Shaping a nanobody against a DUF2007 domain

The target was a DUF2007 domain-containing protein from Alphaproteobacteria, possibly just one domain of it: MREILRTNDAVLISYAASLLEDAGIHHAVFDANMSVVEGSLGILPRRLMVEDEKATRAERLLAEAGIGQ

The starting binder was a 125-residue nanobody: EVQLVESGGGLVQPGGSLRLSCAASGFTISNNTMAWFRQAPGKEREGVSGILVAIGRTYYADSVKGRFTISSDNAKNTVYLQMNSLRPEDTAVYYCARAILNVRGLTFIPVPGYWGKGTLVTVSS

Backbone model:
């Protein structure tokens, strides 16, 4: 899997994931730390991951919506 | 033909308010990121505010946060910038653009060919 988006904005991650879902692109969301520690709220970046073969298509879909690296 | 037409600029006293409008034609704003930029004399153009129109998610430069509000109206294909508590430092030509949100730096990158001509805002006594 390849990272196509990394952000602290949870709403943006959810929206980007919904765009991929609508396009039939299998995806996963990871955070930079697998454990959530009390007191670390809202500062951990989230990573939107896709299959390597679909990464270029996924990035194009996000760019068309005005989301880029 | 793509056009972005800004309006609502003018001369206002410090502490005053203005509302800028950006009417788009030749494309729909509803599935795009739209942004306001400004350029003061002798300075580089800087991002002011942006909106991911589909979900209403808004972003602001630290210098305007709490004073400026970006919004959109899909039915009118128009983006607005409400500017309150204006300061002399806000004096600039304000531009509307279609943009790409660069999430790593939380900045906006204007898409070539998707710019307005700008509207002048002067904040002066």

The site took in the target's helical residues V11, L12, Y15 and A63 to A65, strand residues between E3 and T7, the loop residue D9, and the tail from G66 to Q69. The nanobody's CDR2 loop lay against Y15 and D9, while CDR1 and CDR3 met the tail. Numbering runs sequentially along each chain, without an antibody scheme.

Every structure and binding outcome here was computed, and nothing was measured. A script chose the substitutions, and each step was built on the running best and compared with it.

The first step was A99L + R104D, in CDR3. A99 only grazed the target's G66, while R104 formed a salt bridge with target E3 and a hydrogen bond to Q69. By the model, the variant was less likely to bind, and it had no dependable pose. Aspartate may have repelled E3, or leucine may have crowded the loop.

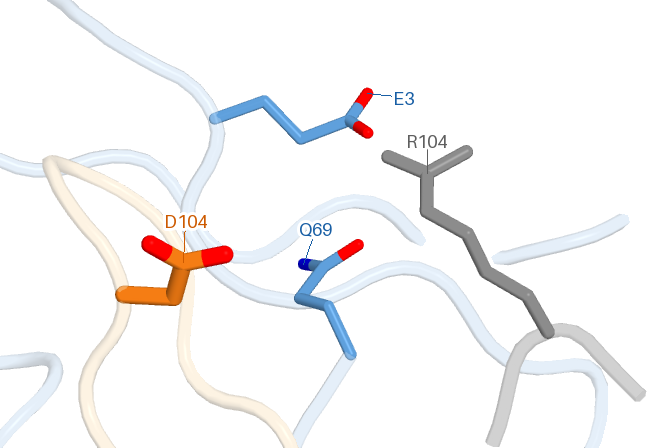
R104D near target E3 and Q69, with the variant laid onto the earlier pose, the old side chain gray, the new one orange and target residues blue. In every panel, a dashed line is a polar contact in that particular model; the text follows the consensus of the predictions, so the two can differ.

Next came N31H + R57Y. N31, in CDR1, brushed the target's E64 and A65, and R57, in CDR2, lay against target D9 in a salt bridge. Binding became more likely in the model, making this the running best. H31 stayed peripheral, while Y57 hydrogen-bonded to D9 and packed against target D9, V11 and L12. Tyrosine plausibly suits a spot where an acid borders nonpolar surface, though it was not tested alone.

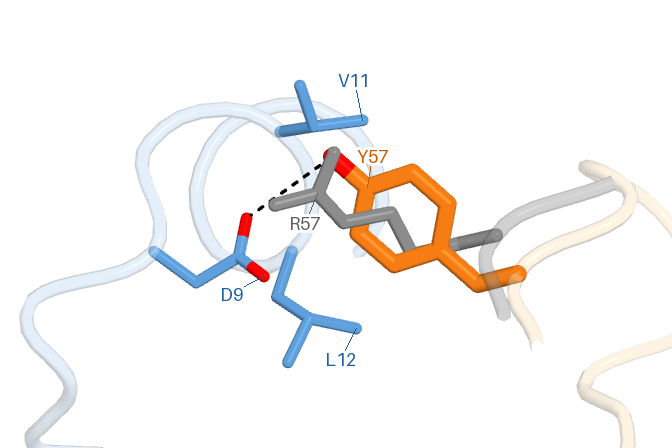
R57Y with target D9, V11 and L12.

I100R replaced a CDR3 isoleucine that rested on the target's G66 and I67. The predicted chance of binding fell sharply, and the binder could not be placed reliably. A long, charged side chain probably fits poorly against this small nonpolar patch.

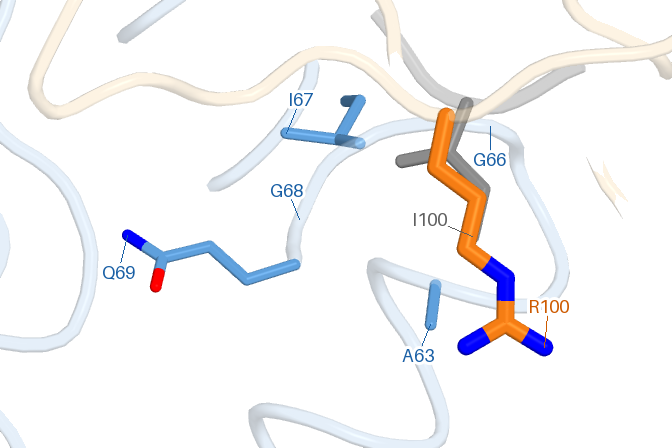
I100R with target A63 and G66 to Q69.

In CDR1, T33M changed a threonine that packed on the target's G66 and hydrogen-bonded to its backbone. The model judged this design more likely to bind, and it was carried forward. M33 still covered G66 and made a backbone-to-backbone hydrogen bond with target A65, although binder L52 lost its packing on target I67, as did binder N102 on target Q69. Flexible methionine may have let the two backbones settle together.

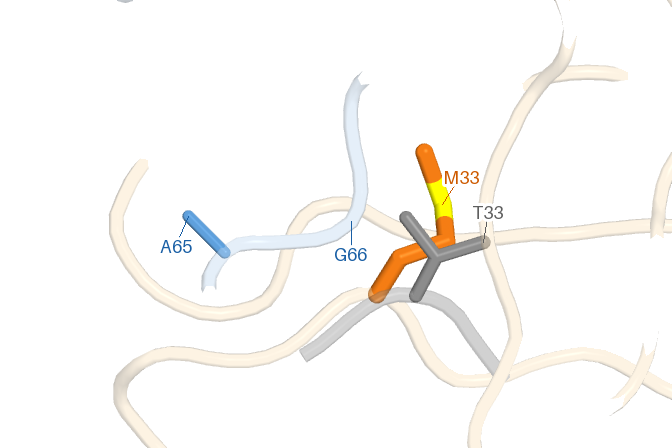
T33M with target A65 and G66.

The fifth step combined N32I + L101F. N32 lay at the fringe of the target's E64 and A65, and L101 made backbone hydrogen bonds with target G66 and G68. The pair was predicted to make binding more likely and joined the running best. I32 remained marginal, whereas F101 kept those bonds and reached the target's L12. Binder Y57 also packed on L12, and binder L52 regained target I67. The larger ring may have filled out a hydrophobic cluster, but either substitution could have contributed.

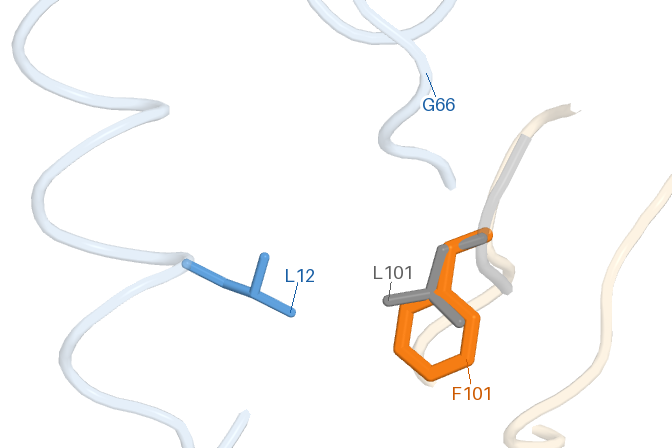
L101F with target L12 and G66.

R104L followed. By now R104 simply packed on the target's Q69, without its earlier salt bridge. The modelled likelihood of binding hardly moved, so arginine stayed. Leucine packed on Q69 too, suggesting that this contact did not need a charge.

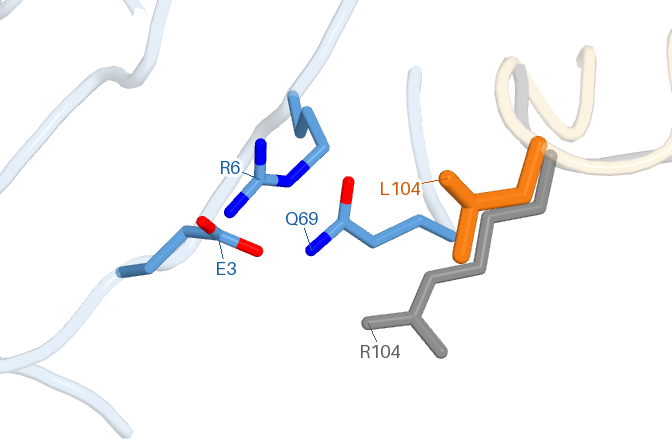
R104L with target E3, R6 and Q69.

Then came H31N + L52I. H31 just reached the target's A65, while L52, in CDR2, nestled against target Y15 and I67. This variant was far less likely to bind, by the model. Neither new residue held a steady contact with the target, so the binder seemed to have slipped from its original seat.

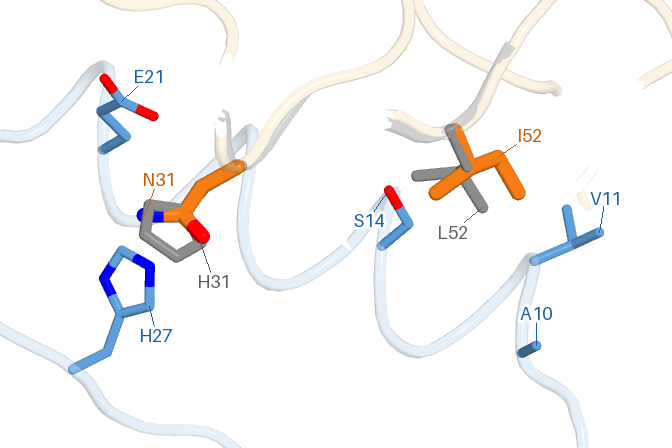
H31N + L52I with target A10, V11, S14, E21 and H27, the old binder laid onto the new pose.

The eighth step made L52I alone, altering the same contact with target Y15 and I67. The model rated binding less likely, and leucine was retained. I52 touched both residues, but binder M33 no longer packed on target G66. Isoleucine branches closer to the backbone than leucine, which may have disturbed the neighboring fit.

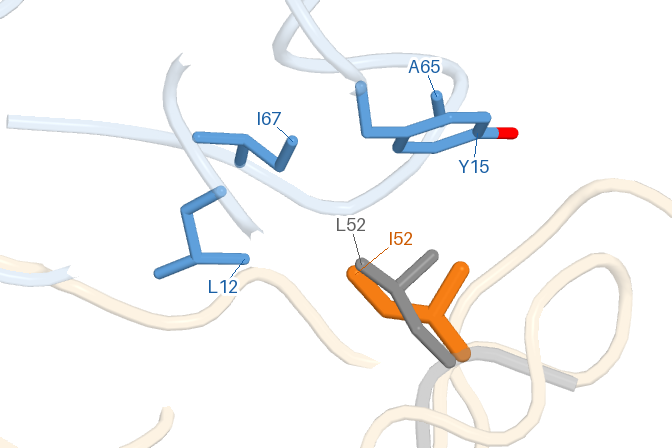
L52I with target L12, Y15, A65 and I67.

H31N + R104L paired the light touch of H31 on target A65 with the packing of R104 on target Q69. Predicted binding was about as likely as before, and neither was kept. N31 skimmed the target's E64 and A65 and L104 lay on Q69, leaving the interface much as it was.

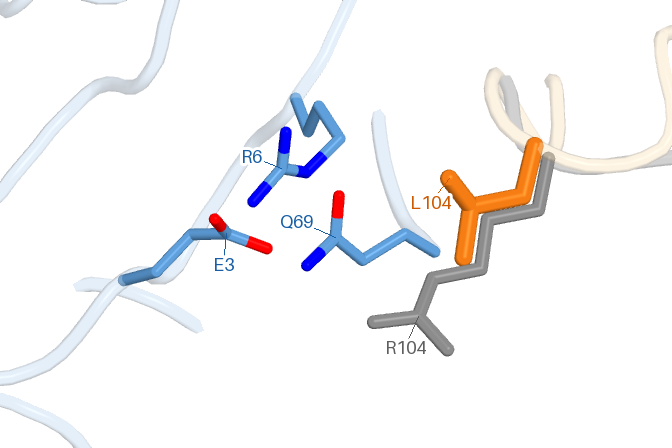
R104L with target E3, R6 and Q69.

H31N was then made by itself, at that same glancing contact with target A65. The model saw essentially no difference, and histidine stayed. Asparagine grazed A65 just as lightly. This suggests that R57Y drove the gain in the second step. It also means the seventh step lost more than its separate substitutions would imply, which the contacts do not explain.

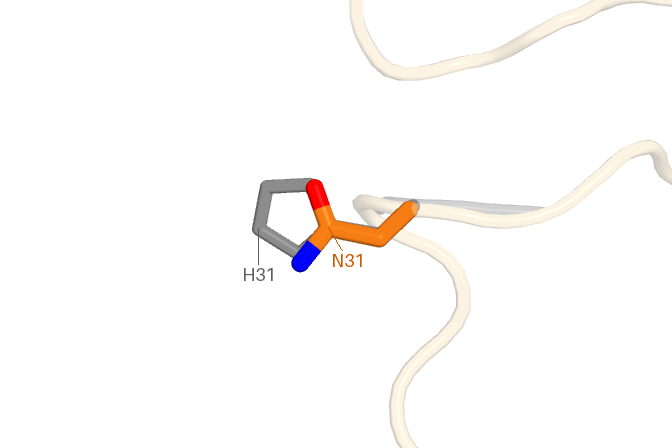
H31N, with no target residue close enough to be drawn.

N102D put a negative charge on a CDR3 residue that only skirted the target's G68 and Q69. It left the design about equally likely to bind in the model and was not adopted. D102 was just as loosely engaged, so the charge probably had little to interact with.

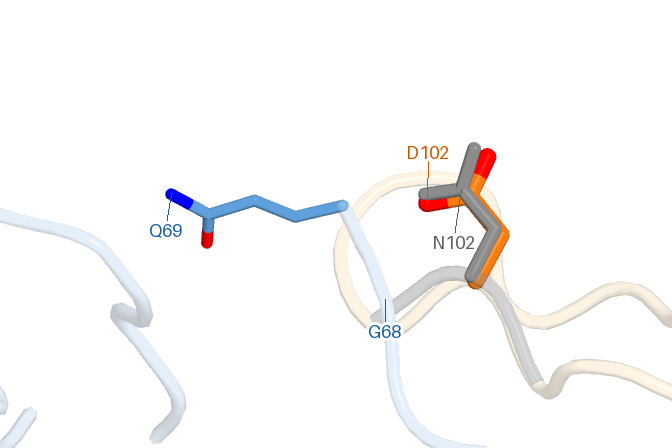
N102D with target G68 and Q69.

The twelfth step was Y57F + I100L. Y57 hydrogen-bonded to target D9 and packed on D9, V11 and L12, while I100 sat against target A63, G66 and I67. Binding became much less likely, by the model, and no trustworthy pose emerged. Phenylalanine lacks the hydroxyl that could bond to D9, and leucine moves the branch point at position 100. Either change, or both, could have been responsible.

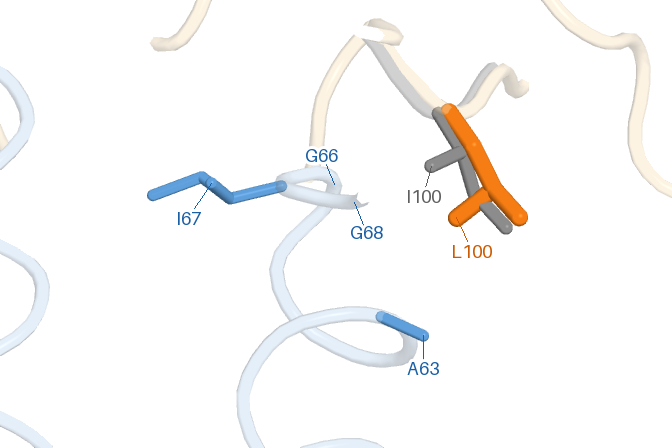
I100L with target A63 and G66 to G68, the variant laid onto the earlier pose.

Y57V + R104Y changed the tyrosine spanning target D9, V11 and L12, along with the arginine on target Q69. The model gave this pair a far lower chance of binding. V57 scarcely reached D9 and V11, and Y104 had no consistent contact. Binder F101 also lost target L12, and binder V103 lost target T7. Valine was probably too short to stand in for tyrosine, though Y104 may have added to the loss.

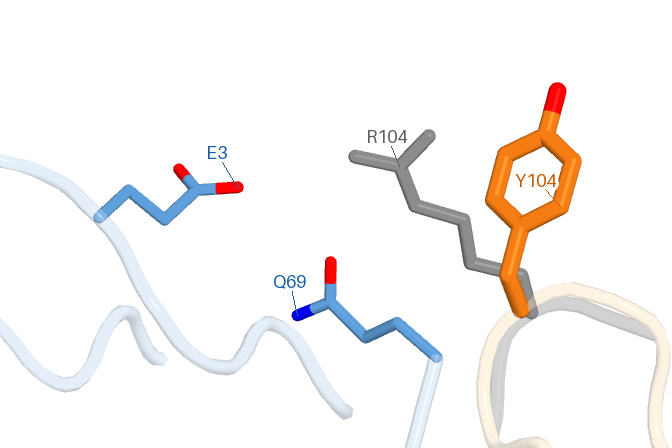
R104Y with target E3 and Q69.

V103S altered a CDR3 valine that packed on the target's L5, T7 and Q69 and shared a backbone hydrogen bond with G68. The result was much less likely to bind, according to the model. Serine kept that bond and added others to the backbone of target R6 and G68, but the packing disappeared, and binder Y57 lost target L12. The new hydrogen bonds apparently could not make up for the lost nonpolar contact.

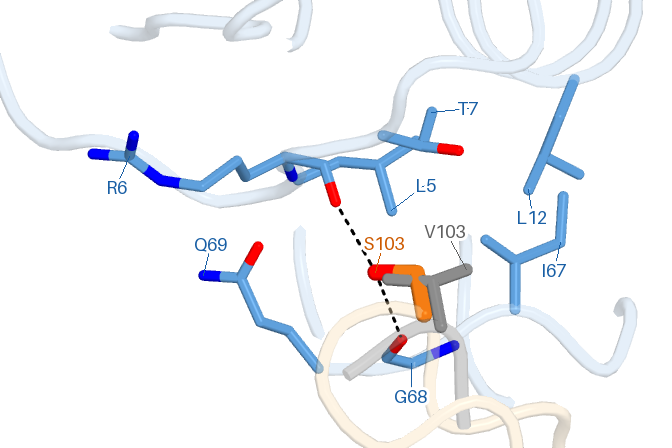
V103S with target L5, R6, T7, L12 and I67 to Q69.

I100V + R104K shortened both the residue on target A63, G66 and I67 and the one on target Q69. Modelled binding prospects were roughly level, leaving the running best in place. V100 held G66 and I67 but not A63, K104 packed on Q69, and binder L52 lost target I67. Valine shares isoleucine's branching next to the backbone, which may explain why it was tolerated when the variants carrying arginine or leucine there were not.

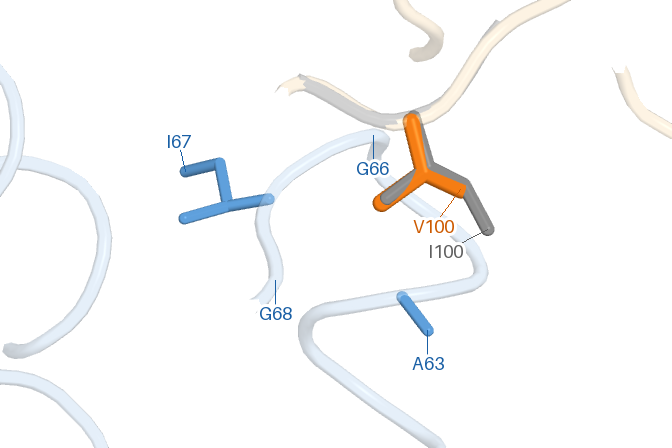
I100V with target A63 and G66 to G68.

I55W + Y57H lay entirely in CDR2, where I55 packed on the target's Y15 and Y57 bridged target D9, V11 and L12. By the model, the likelihood of binding dropped steeply. W55 spread over target V11, S14 and Y15, and H57 kept the D9 hydrogen bond and V11 contact but missed L12. Binder I100 also lost target I67. Bulky tryptophan may have shifted the binder, or histidine may have covered too little of the helix.

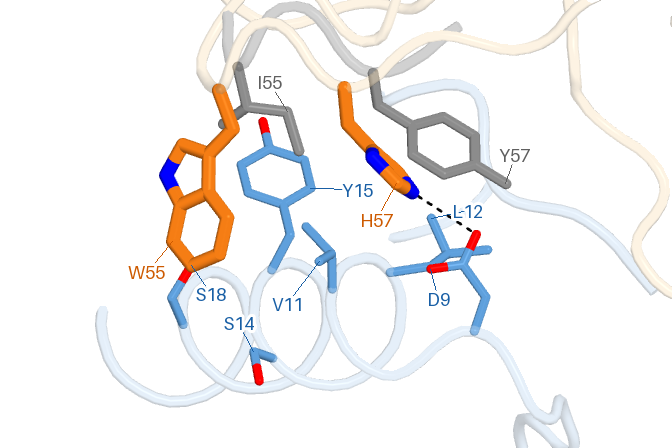
I55W + Y57H with target D9, V11, L12, S14, Y15 and S18.

The best design overall came from the fifth step and carried N31H + N32I + T33M + R57Y + L101F. It had a confidently predicted interface and, by the model, was far more likely to bind than the start.

Its sequence was: EVQLVESGGGLVQPGGSLRLSCAASGFTISHIMMAWFRQAPGKEREGVSGILVAIGYTYYADSVKGRFTISSDNAKNTVYLQMNSLRPEDTAVYYCARAIFNVRGLTFIPVPGYWGKGTLVTVSS

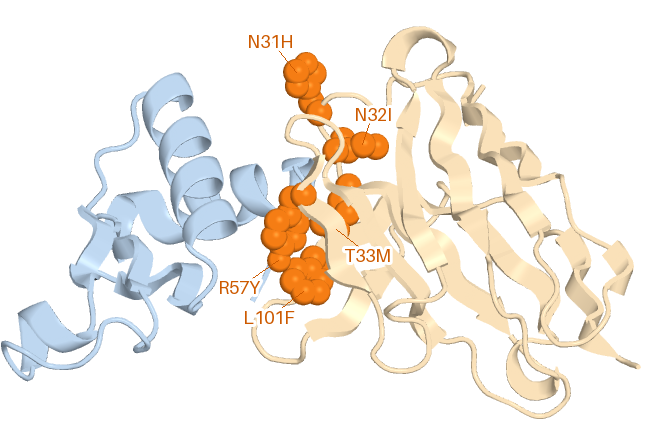
The final complex, with the target pale blue, the binder pale orange and side chains that differ from the start as orange spheres.

Against this target, the predictions favor a binder that hydrogen-bonds to the backbone around the tail and covers the nonpolar surface beside it. Binder M33, R98, F101 and V103 supplied those bonds, to target E64, A65, G66 and G68. For packing, the favored choices are methionine at 33, isoleucine or valine at 100, phenylalanine at 101 and a nonpolar residue such as valine at 103. In CDR2, they are leucine at 52, with A54 and I55 alongside it on target Y15, and tyrosine at 57 to reach both target D9 and L12.

Binder positions 31, 102 and 104 allowed some freedom, although aspartate and tyrosine at 104 appeared only in pairs that fared worse. The predictions argue most directly against arginine at 100, serine at 103 and isoleucine at 52. They also discourage replacing Y57, since every variant that did so fared far worse, albeit always with a second substitution.